# A minibinder against Hephaestia homogentisate 1,2-dioxygenase

Target, homogentisate 1,2-dioxygenase from Hephaestia (possibly one domain): MLSLLLPLLLAQAAAAPASAPVLACDKPAALPAAFAGWRSPGRVPAIGKAFLVEARDPATVRGLAVTAVSRPGRAALVPIEIATAGTYRVALSEGAWVDMVQSGTPLPSVAHGHGPRCSGIHKIVDFRLAPGRYALQLSAMQTPQVRVLIARG

Starting minibinder: MIDLEEVKKSGKAYIPESEAKKLVKYLKKKGLLDDNQIKQLKENMKDLDDPEKLQIVINVLKRFKVKYKVEKDSEGKYRFYFILD

In silico complex, binder last:
């Protein structure tokens, strides 16, 4: 009996799309192929594999751009090597500001949005990258640890 | 107290060159930013008509608890001064 959903006097911050009932996350969502490894994070940063990133006091993180230092909260900087040009999708489990930095300069993203419902992906930010050395910069991190996956997509 | 959101929307904010030099000297002396971060901050301080750049500067001031004063000058522009110890 779902009568409580329709006659409720409560305003909900978010509603289910397309007349679907409000869904609890009873089952893990299907993931896009690029994110197949999302649920199996490792300890070592790598393209195509999920990994865990610890939030640190910005004063202890060498090489942060001034944009990251300027934001309140904790930060992280992860060296990333890109071998193949393309659009790279950076998926995060929790809220943070995401920059891809090359030679100290944050690059503009080409898209951003949230992950599929019930996927555990909170945010996806896309960057067009040429081959080279980059750093994934996280700032204003909202949790002590964030799962990350960087996938060419 | 002047509303910083109004200052950002105005597109008429600036830091006098002498004040910018004082801030940079202070931050370097205290070891609060490295040389690359100082370079980036200097570039942002040159263009405070851009609200994003103004916000970056304000965030640096707040992060390092730098006291500042903002006043409207006779031309209607918002001028920043720093109170440095």
């Amino acid at each position: 009996m779902l009568s409580l959903l329709l006659p409720l006097l409560l305003a909900q911050a978010a509603a289910a799309p397309a007349s679907a009932p409000v869904l609890a996350c009873d089952k893990p969502a299907a993931l896009p192929a690029a994110f197949a490894g999302w649920r199996s994070p490792g300890r070592v940063p790598a393209i195509g594999k999920a990994f865990l990133v610890e939030a640190r006091d910005p004063a202890t993180v060498r090489g942060l751009a001034v944009t990251a230092v300027s934001r309140p909260g904790r930060a992280a900087l992860v060296p990333i090597e890109i071998a193949t040009a393309g659009t790279y999708r950076v998926a995060l489990s929790e809220g943070a500001w995401v920059d891809m930095v090359q030679s100290g300069t944050p690059l503009p993203s080409v898209a951003h949005g949230h992950g599929p419902r019930c996927s555990g992906i909170h945010k996806i930010v896309d960057f067009r990258l040429a081959p080279g050395r980059y750093a994934l910069q996280l700032s204003a991190m909202q949790t002590p640890q964030v799962r990350v996956l960087i996938a060419r997509g | 107290m002047i509303d910083l959101e109004e200052v950002k929307k105005s597109g008429k904010a600036y830091i006098p060159e002498s004040e910018a030099k004082k801030l940079v000297k202070y931050l370097k002396k205290k070891g609060l930013l490295d040389d690359n971060q100082i370079k980036q901050l200097k570039e942002n301080m040159k263009d405070l008509d851009d609200p994003e750049k103004l916000q970056i500067v304000i965030n640096v001031l707040k992060r390092f608890k730098v006291k500042y004063k903002v006043e409207k000058d006779s031309e209607g522009k918002y001028r920043f001064y720093f109170i440095l110890d």

All structures and binding outcomes here were computed, and none was measured.

## Helix 4 and the target's Ala59 and Val69

Trial 1 changed binder Arg63 to Val and Ile83 to Asp, and was predicted to be strongly affinity-enhancing. In helix 4, Arg63 had only grazed target Pro58, Ala59, Val69 and Arg71. Val63 packed against target Ala59 and Val69, suggesting that a compact nonpolar side chain suited this hydrophobic patch. Binder Gln37 also gained packing against target Gly63, and binder Phe64 against target Ala59. Loop position 83 made no steady contact either way, though neither substitution was tested alone. Both were carried forward.

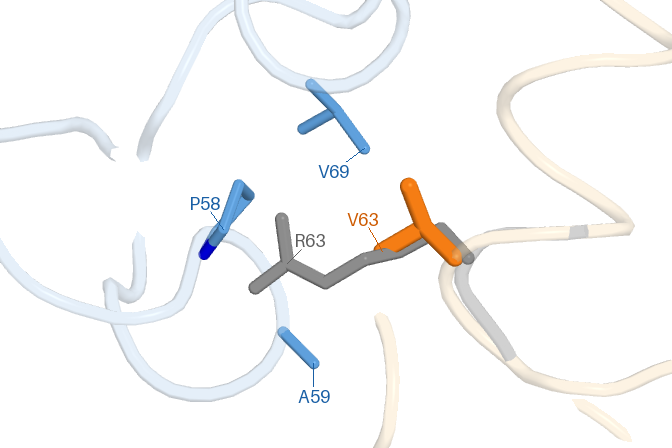
Binder Arg63 (gray, overlaid on the new pose) to Val (orange), with target Pro58, Ala59 and Val69 (blue). These views use one predicted model apiece and draw its polar contacts as dashes; the text counts only contacts that most of the models share.

## Helices 3 and 4 along the target's Arg62 to Ser70

Trial 2, binder Leu32 to Glu and Gln40 to Ile, was predicted to fall far short of the best design so far. Loop residue Leu32 had made a backbone hydrogen bond to target Arg62, while Gln40 in helix 3 had packed against target Val66 and hydrogen-bonded to its backbone. The variant could not be placed reliably, perhaps partly because isoleucine's side chain cannot form that bond.

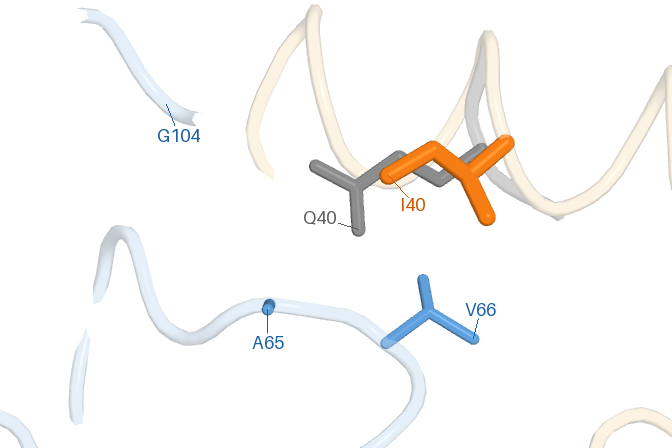
Binder Gln40 to Ile, overlaid on the earlier pose, with target Ala65, Val66 and Gly104.

According to the model, trial 3, binder Leu32 to Tyr, Gln37 to His and Phe64 to Trp, greatly decreased binding. Gln37 in helix 3 had hydrogen-bonded to the backbone of target Leu64, and Phe64 in helix 4 had covered target Ala59 and Val69. No dependable pose emerged. Histidine may have lacked glutamine's reach, or tryptophan may have crowded the patch.

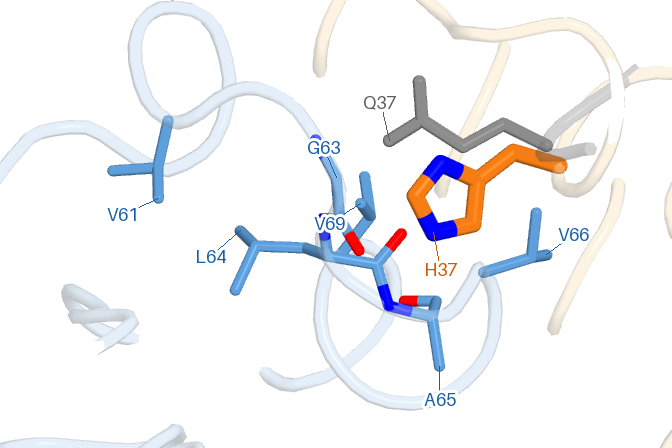
Binder Gln37 to His, overlaid on the earlier pose, with target Gly63, Leu64 and Val66.

Trial 4 changed binder Leu32 to Trp, Asn36 to Tyr and Val60 to Thr; the prediction was strongly affinity-reducing. Asn36 in helix 3 had skimmed target Gly104, and Val60 in helix 4 had rested against target Ser70. With the new pose uncertain, aromatic bulk at the rim and added polarity at position 60 were only possible causes.

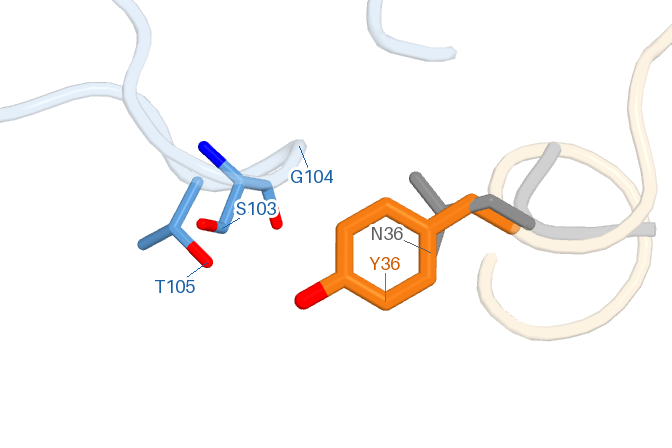
Binder Asn36 to Tyr, overlaid on the earlier pose, with target Ser103, Gly104 and Thr105.

Trial 5's substitution set, binder Asp34 to Phe, Asn36 to Gln, Gln37 to Ala and Gln40 to Tyr, heavily underperformed the best design so far in the prediction. No reliable complex resulted. Loop residue Asp34 and Asn36 had been marginal contacts, so losing both glutamine amides, which had bonded to the target backbone, seemed the likelier cause.

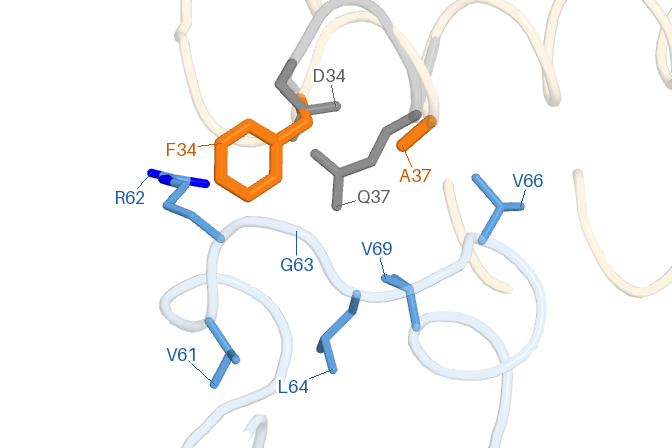
Binder Gln37 to Ala and Asp34 to Phe, overlaid on the earlier pose, with target Arg62, Gly63 and Leu64.

In trial 6, binder Gln37 to Ala, Ile56 to Val and Val60 to Ala sharply decreased modelled binding and left the pose unresolved. Ile56 and Val60, a turn apart in helix 4, had both leaned on target Ser70. Shortening them may have loosened that packing, while alanine could not replace Gln37's hydrogen bond.

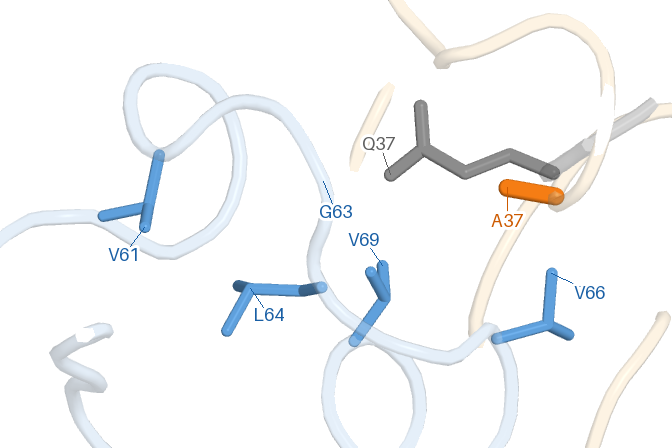
Binder Gln37 to Ala, overlaid on the earlier pose, with target Gly63, Leu64 and Val66.

Trial 7, binder Gln40 to Arg and Val63 to Leu, was classed by the prediction as strongly affinity-reducing. Its placement was uncertain. Arginine can donate hydrogen bonds but may have been too long for the site at target Val66, and leucine may have fitted target Ala59 and Val69 less neatly than valine.

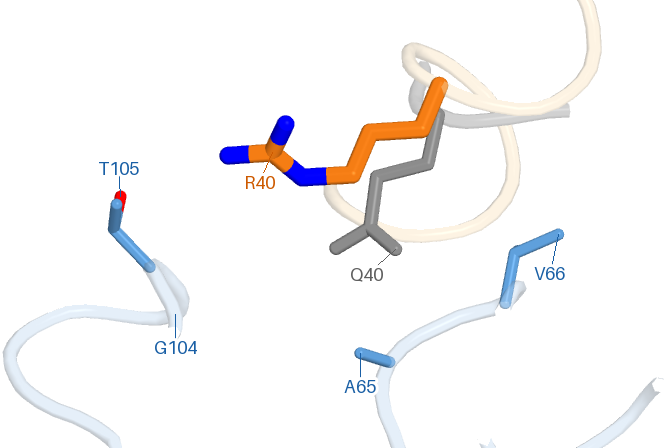
Binder Gln40 to Arg, overlaid on the earlier pose, with target Ala65, Val66 and Gly104.

## The rim near the target's Arg62, Val66 and Gly104

Trial 8 combined binder Leu32 to Val, Asn36 to Leu and Asn44 to Arg, and was predicted to underperform the best design so far. Leu36 gained packing against target Gly104, but Val32 lost the backbone hydrogen bond to target Arg62, and Arg44 in helix 3 only brushed target Val66 and Thr67. Binder Val60 also lost its packing against target Ser70, which may have outweighed the gain at the rim.

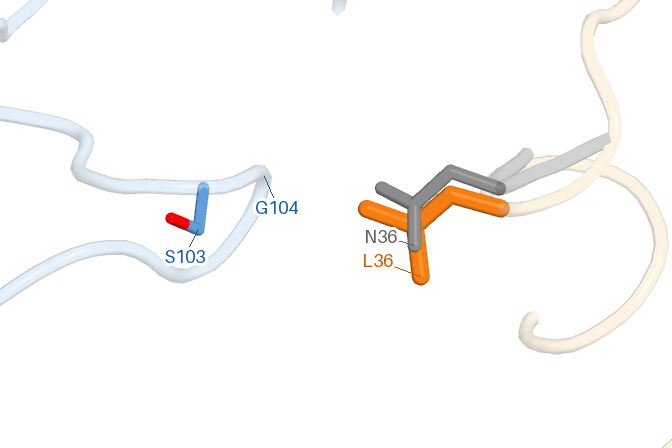
Binder Asn36 to Leu, with target Ser103 and Gly104.

According to the model, trial 9, binder Gln40 to Asp, Asn44 to Val and Phe64 to Trp, greatly decreased binding. No trustworthy pose was found. Aspartate is shorter than glutamine and lacks its donor group, so it probably could not keep the bond to target Val66. Tryptophan's bulk was again a suspect.

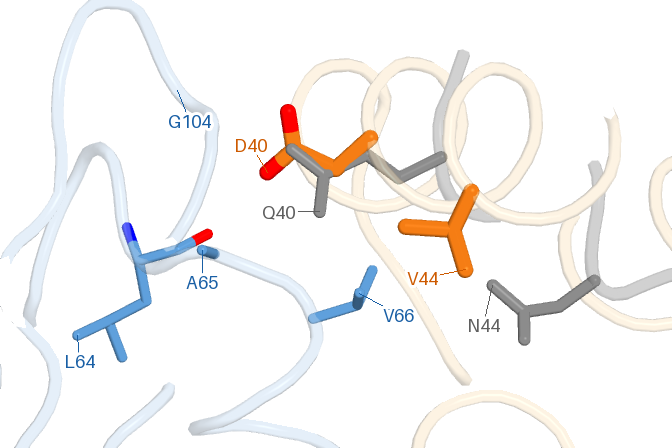
Binder Gln40 to Asp and Asn44 to Val, with target Ala65, Val66 and Gly104.

Trial 10 changed binder Ser18 to Lys, Leu32 to Tyr, Tyr68 to Glu and Arg79 to Lys, and was predicted to be affinity-enhancing. Tyr32 only grazed target Arg62, so the former backbone hydrogen bond appeared dispensable. Positions 18 (helix 2), 68 (strand 1) and 79 (strand 2) had no lasting target contact before or after. These contacts did not explain the gain. All four substitutions were carried forward.

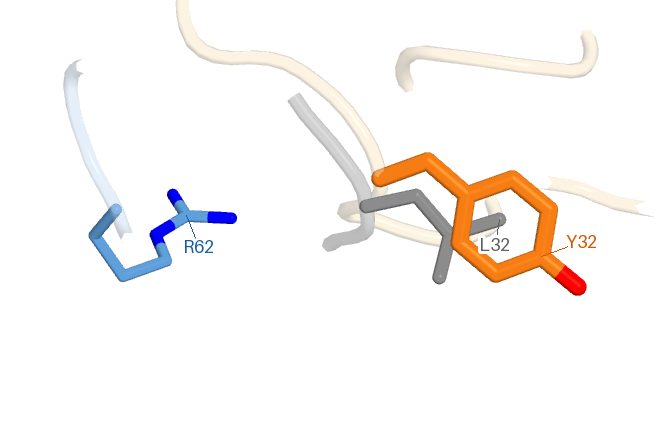
Binder Leu32 to Tyr, with target Arg62.

## Helix 4 and the target's Ser70

Trial 11's set, binder Tyr32 to Ile, Met45 to Ile, Ile56 to Val and Leu61 to Ile, stood far below the best design so far in predicted binding. The variant had no reliable pose. Only Ile56 had packed against the target, at Ser70, and valine may have fallen short of it. Beta-branched isoleucines at 45 and 61 could also have disturbed helices 3 and 4.

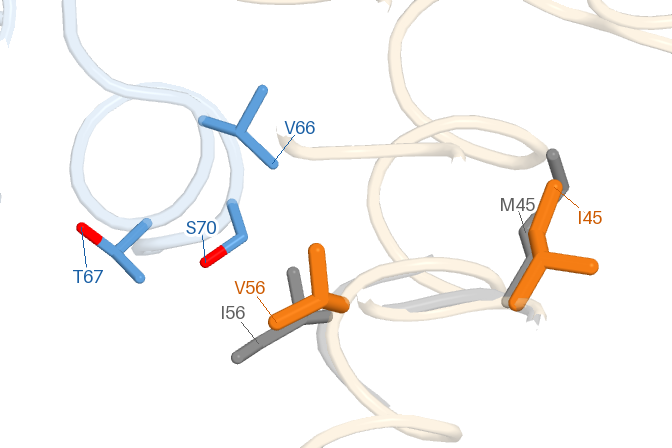
Binder Ile56 to Val and Met45 to Ile, overlaid on the earlier pose, with target Val66, Thr67 and Ser70.

In trial 12, binder Asn44 to Met and Val60 to Met greatly decreased computed binding. Met44 turned a faint contact with target Val66 into packing. However, Val60 had by then been nestled against target Val66, Val69 and Ser70, and Met60 kept only Val69. The long, flexible chain probably fitted this spot less well than compact valine.

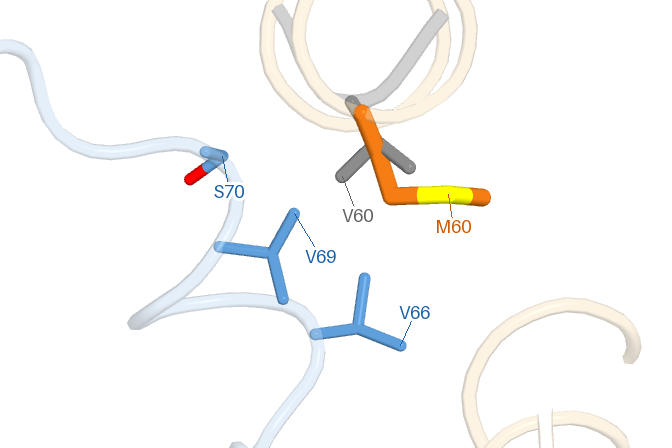
Binder Val60 to Met, with target Val66, Val69 and Ser70.

Trial 13 changed binder Leu41 to Gln, Asn59 to Gln and Val60 to Ala; the prediction was strongly affinity-reducing, with no dependable pose. Asn59 in helix 4 had packed against target Ser70 and hydrogen-bonded to its backbone, and an extra methylene may have misplaced the amide. Ala60 offered less packing surface, and Gln41 made a helix 3 position near target Val66 polar.

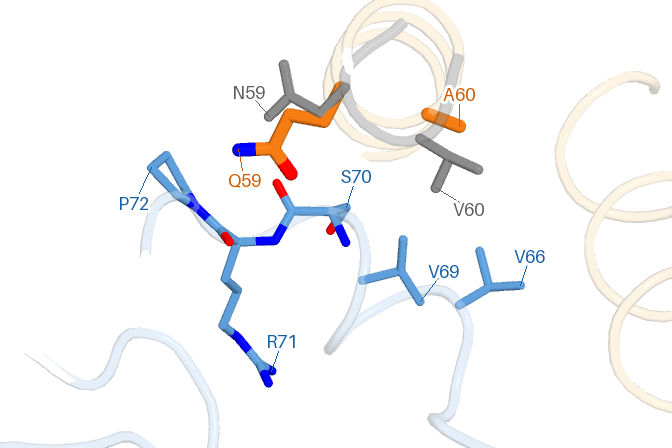
Binder Val60 to Ala and Asn59 to Gln, overlaid on the earlier pose, with target Val66, Val69 and Ser70.

## Helix 3 and the scaffold behind the interface

Trial 14, binder Tyr32 to Gln, Asn36 to Gln, Gln37 to Lys and Gln40 to Glu, was predicted to trail the best design so far by a wide margin. Gln37 had bonded to the backbone of target Leu64, and Gln40 to those of target Val66 and Gly104. The new pose was uncertain, but charged groups, which are costly to desolvate, were plausibly poor replacements for neutral amides.

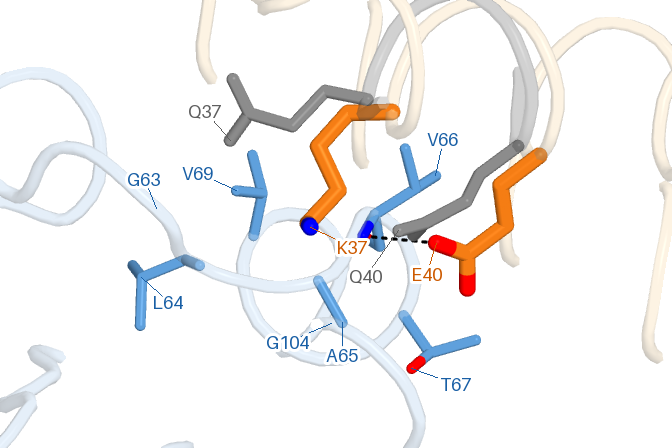
Binder Gln37 to Lys and Gln40 to Glu, with target Leu64, Val66 and Gly104.

According to the model, trial 15, binder Val24 to Phe, Asp47 to Asn and Tyr78 to Phe, increased binding. These positions, in helix 2, a loop and strand 2 respectively, made no steady target contact in either form. Contacts therefore left the gain unexplained, though an effect on the binder's own fold was possible. All three substitutions were kept.

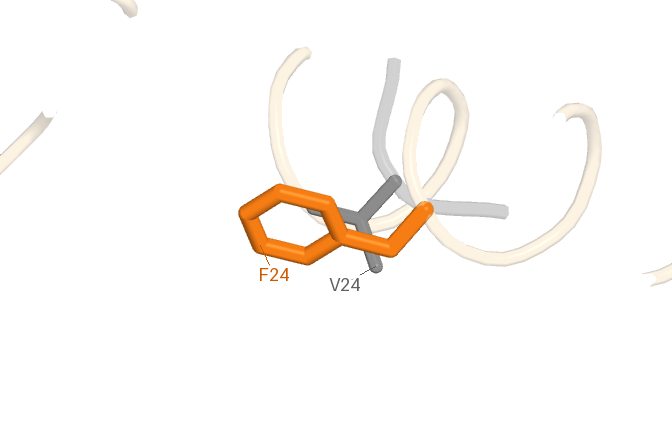
Binder Val24 to Phe, with no target residue near enough to draw.

Trial 16 changed binder Asp34 to Ser, Gln37 to Tyr, Gln40 to Phe and Val60 to Ile, and was predicted to be strongly affinity-reducing. Both aromatics packed against target Val66, and Tyr37 against Val69 too, but the glutamines' hydrogen bonds vanished and the pose shifted. Ile60 merely brushed target Val69, Ser34 made no steady contact, and binder Ile56 and Asn59 lost their packing against target Ser70. New contacts, from binder Leu33, Asn36 and Ile56 to target Val61, Leu64 and Val66 respectively, apparently did not compensate.

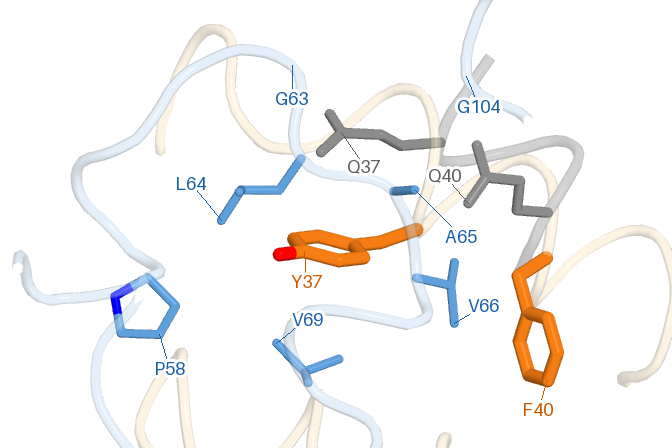
Binder Gln37 to Tyr and Gln40 to Phe, with target Leu64, Val66, Val69 and Gly104.

## The whole interface

The best design overall came from trial 15 and carried the substitutions of trials 1, 10 and 15. It was predicted to bind far better than the start, with a confidently modelled interface.

Final design: MIDLEEVKKSGKAYIPEKEAKKLFKYLKKKGYLDDNQIKQLKENMKNLDDPEKLQIVINVLKVFKVKEKVEKDSEGKFKFYFDLD

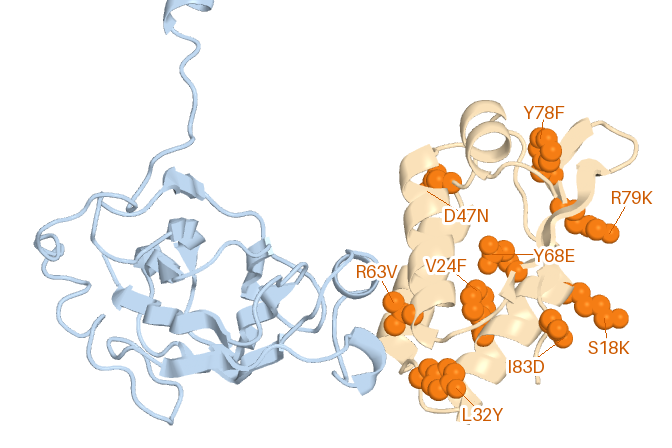
The final complex, with the target pale blue, the binder pale orange and side chains that differ from the start as orange spheres.

The predictions favored neutral amides against this target's exposed backbone: binder Gln37 at target Leu64, Gln40 at target Val66 and Gly104, and Asn59 at target Ser70. Around these, they favored closely fitting nonpolar side chains: binder Leu41 on target Val66, Ile56 on Ser70, Val60 on Val69 and Ser70, Val63 on Pro58, Ala59 and Val69, and Phe64 on Ala59.

They disfavored variants that replaced the two glutamines with charged, aromatic or aliphatic residues, lengthened Asn59, shortened Ile56, replaced Val60, or enlarged Val63 or Phe64. Because substitutions always came in groups, each single-position preference remained an inference.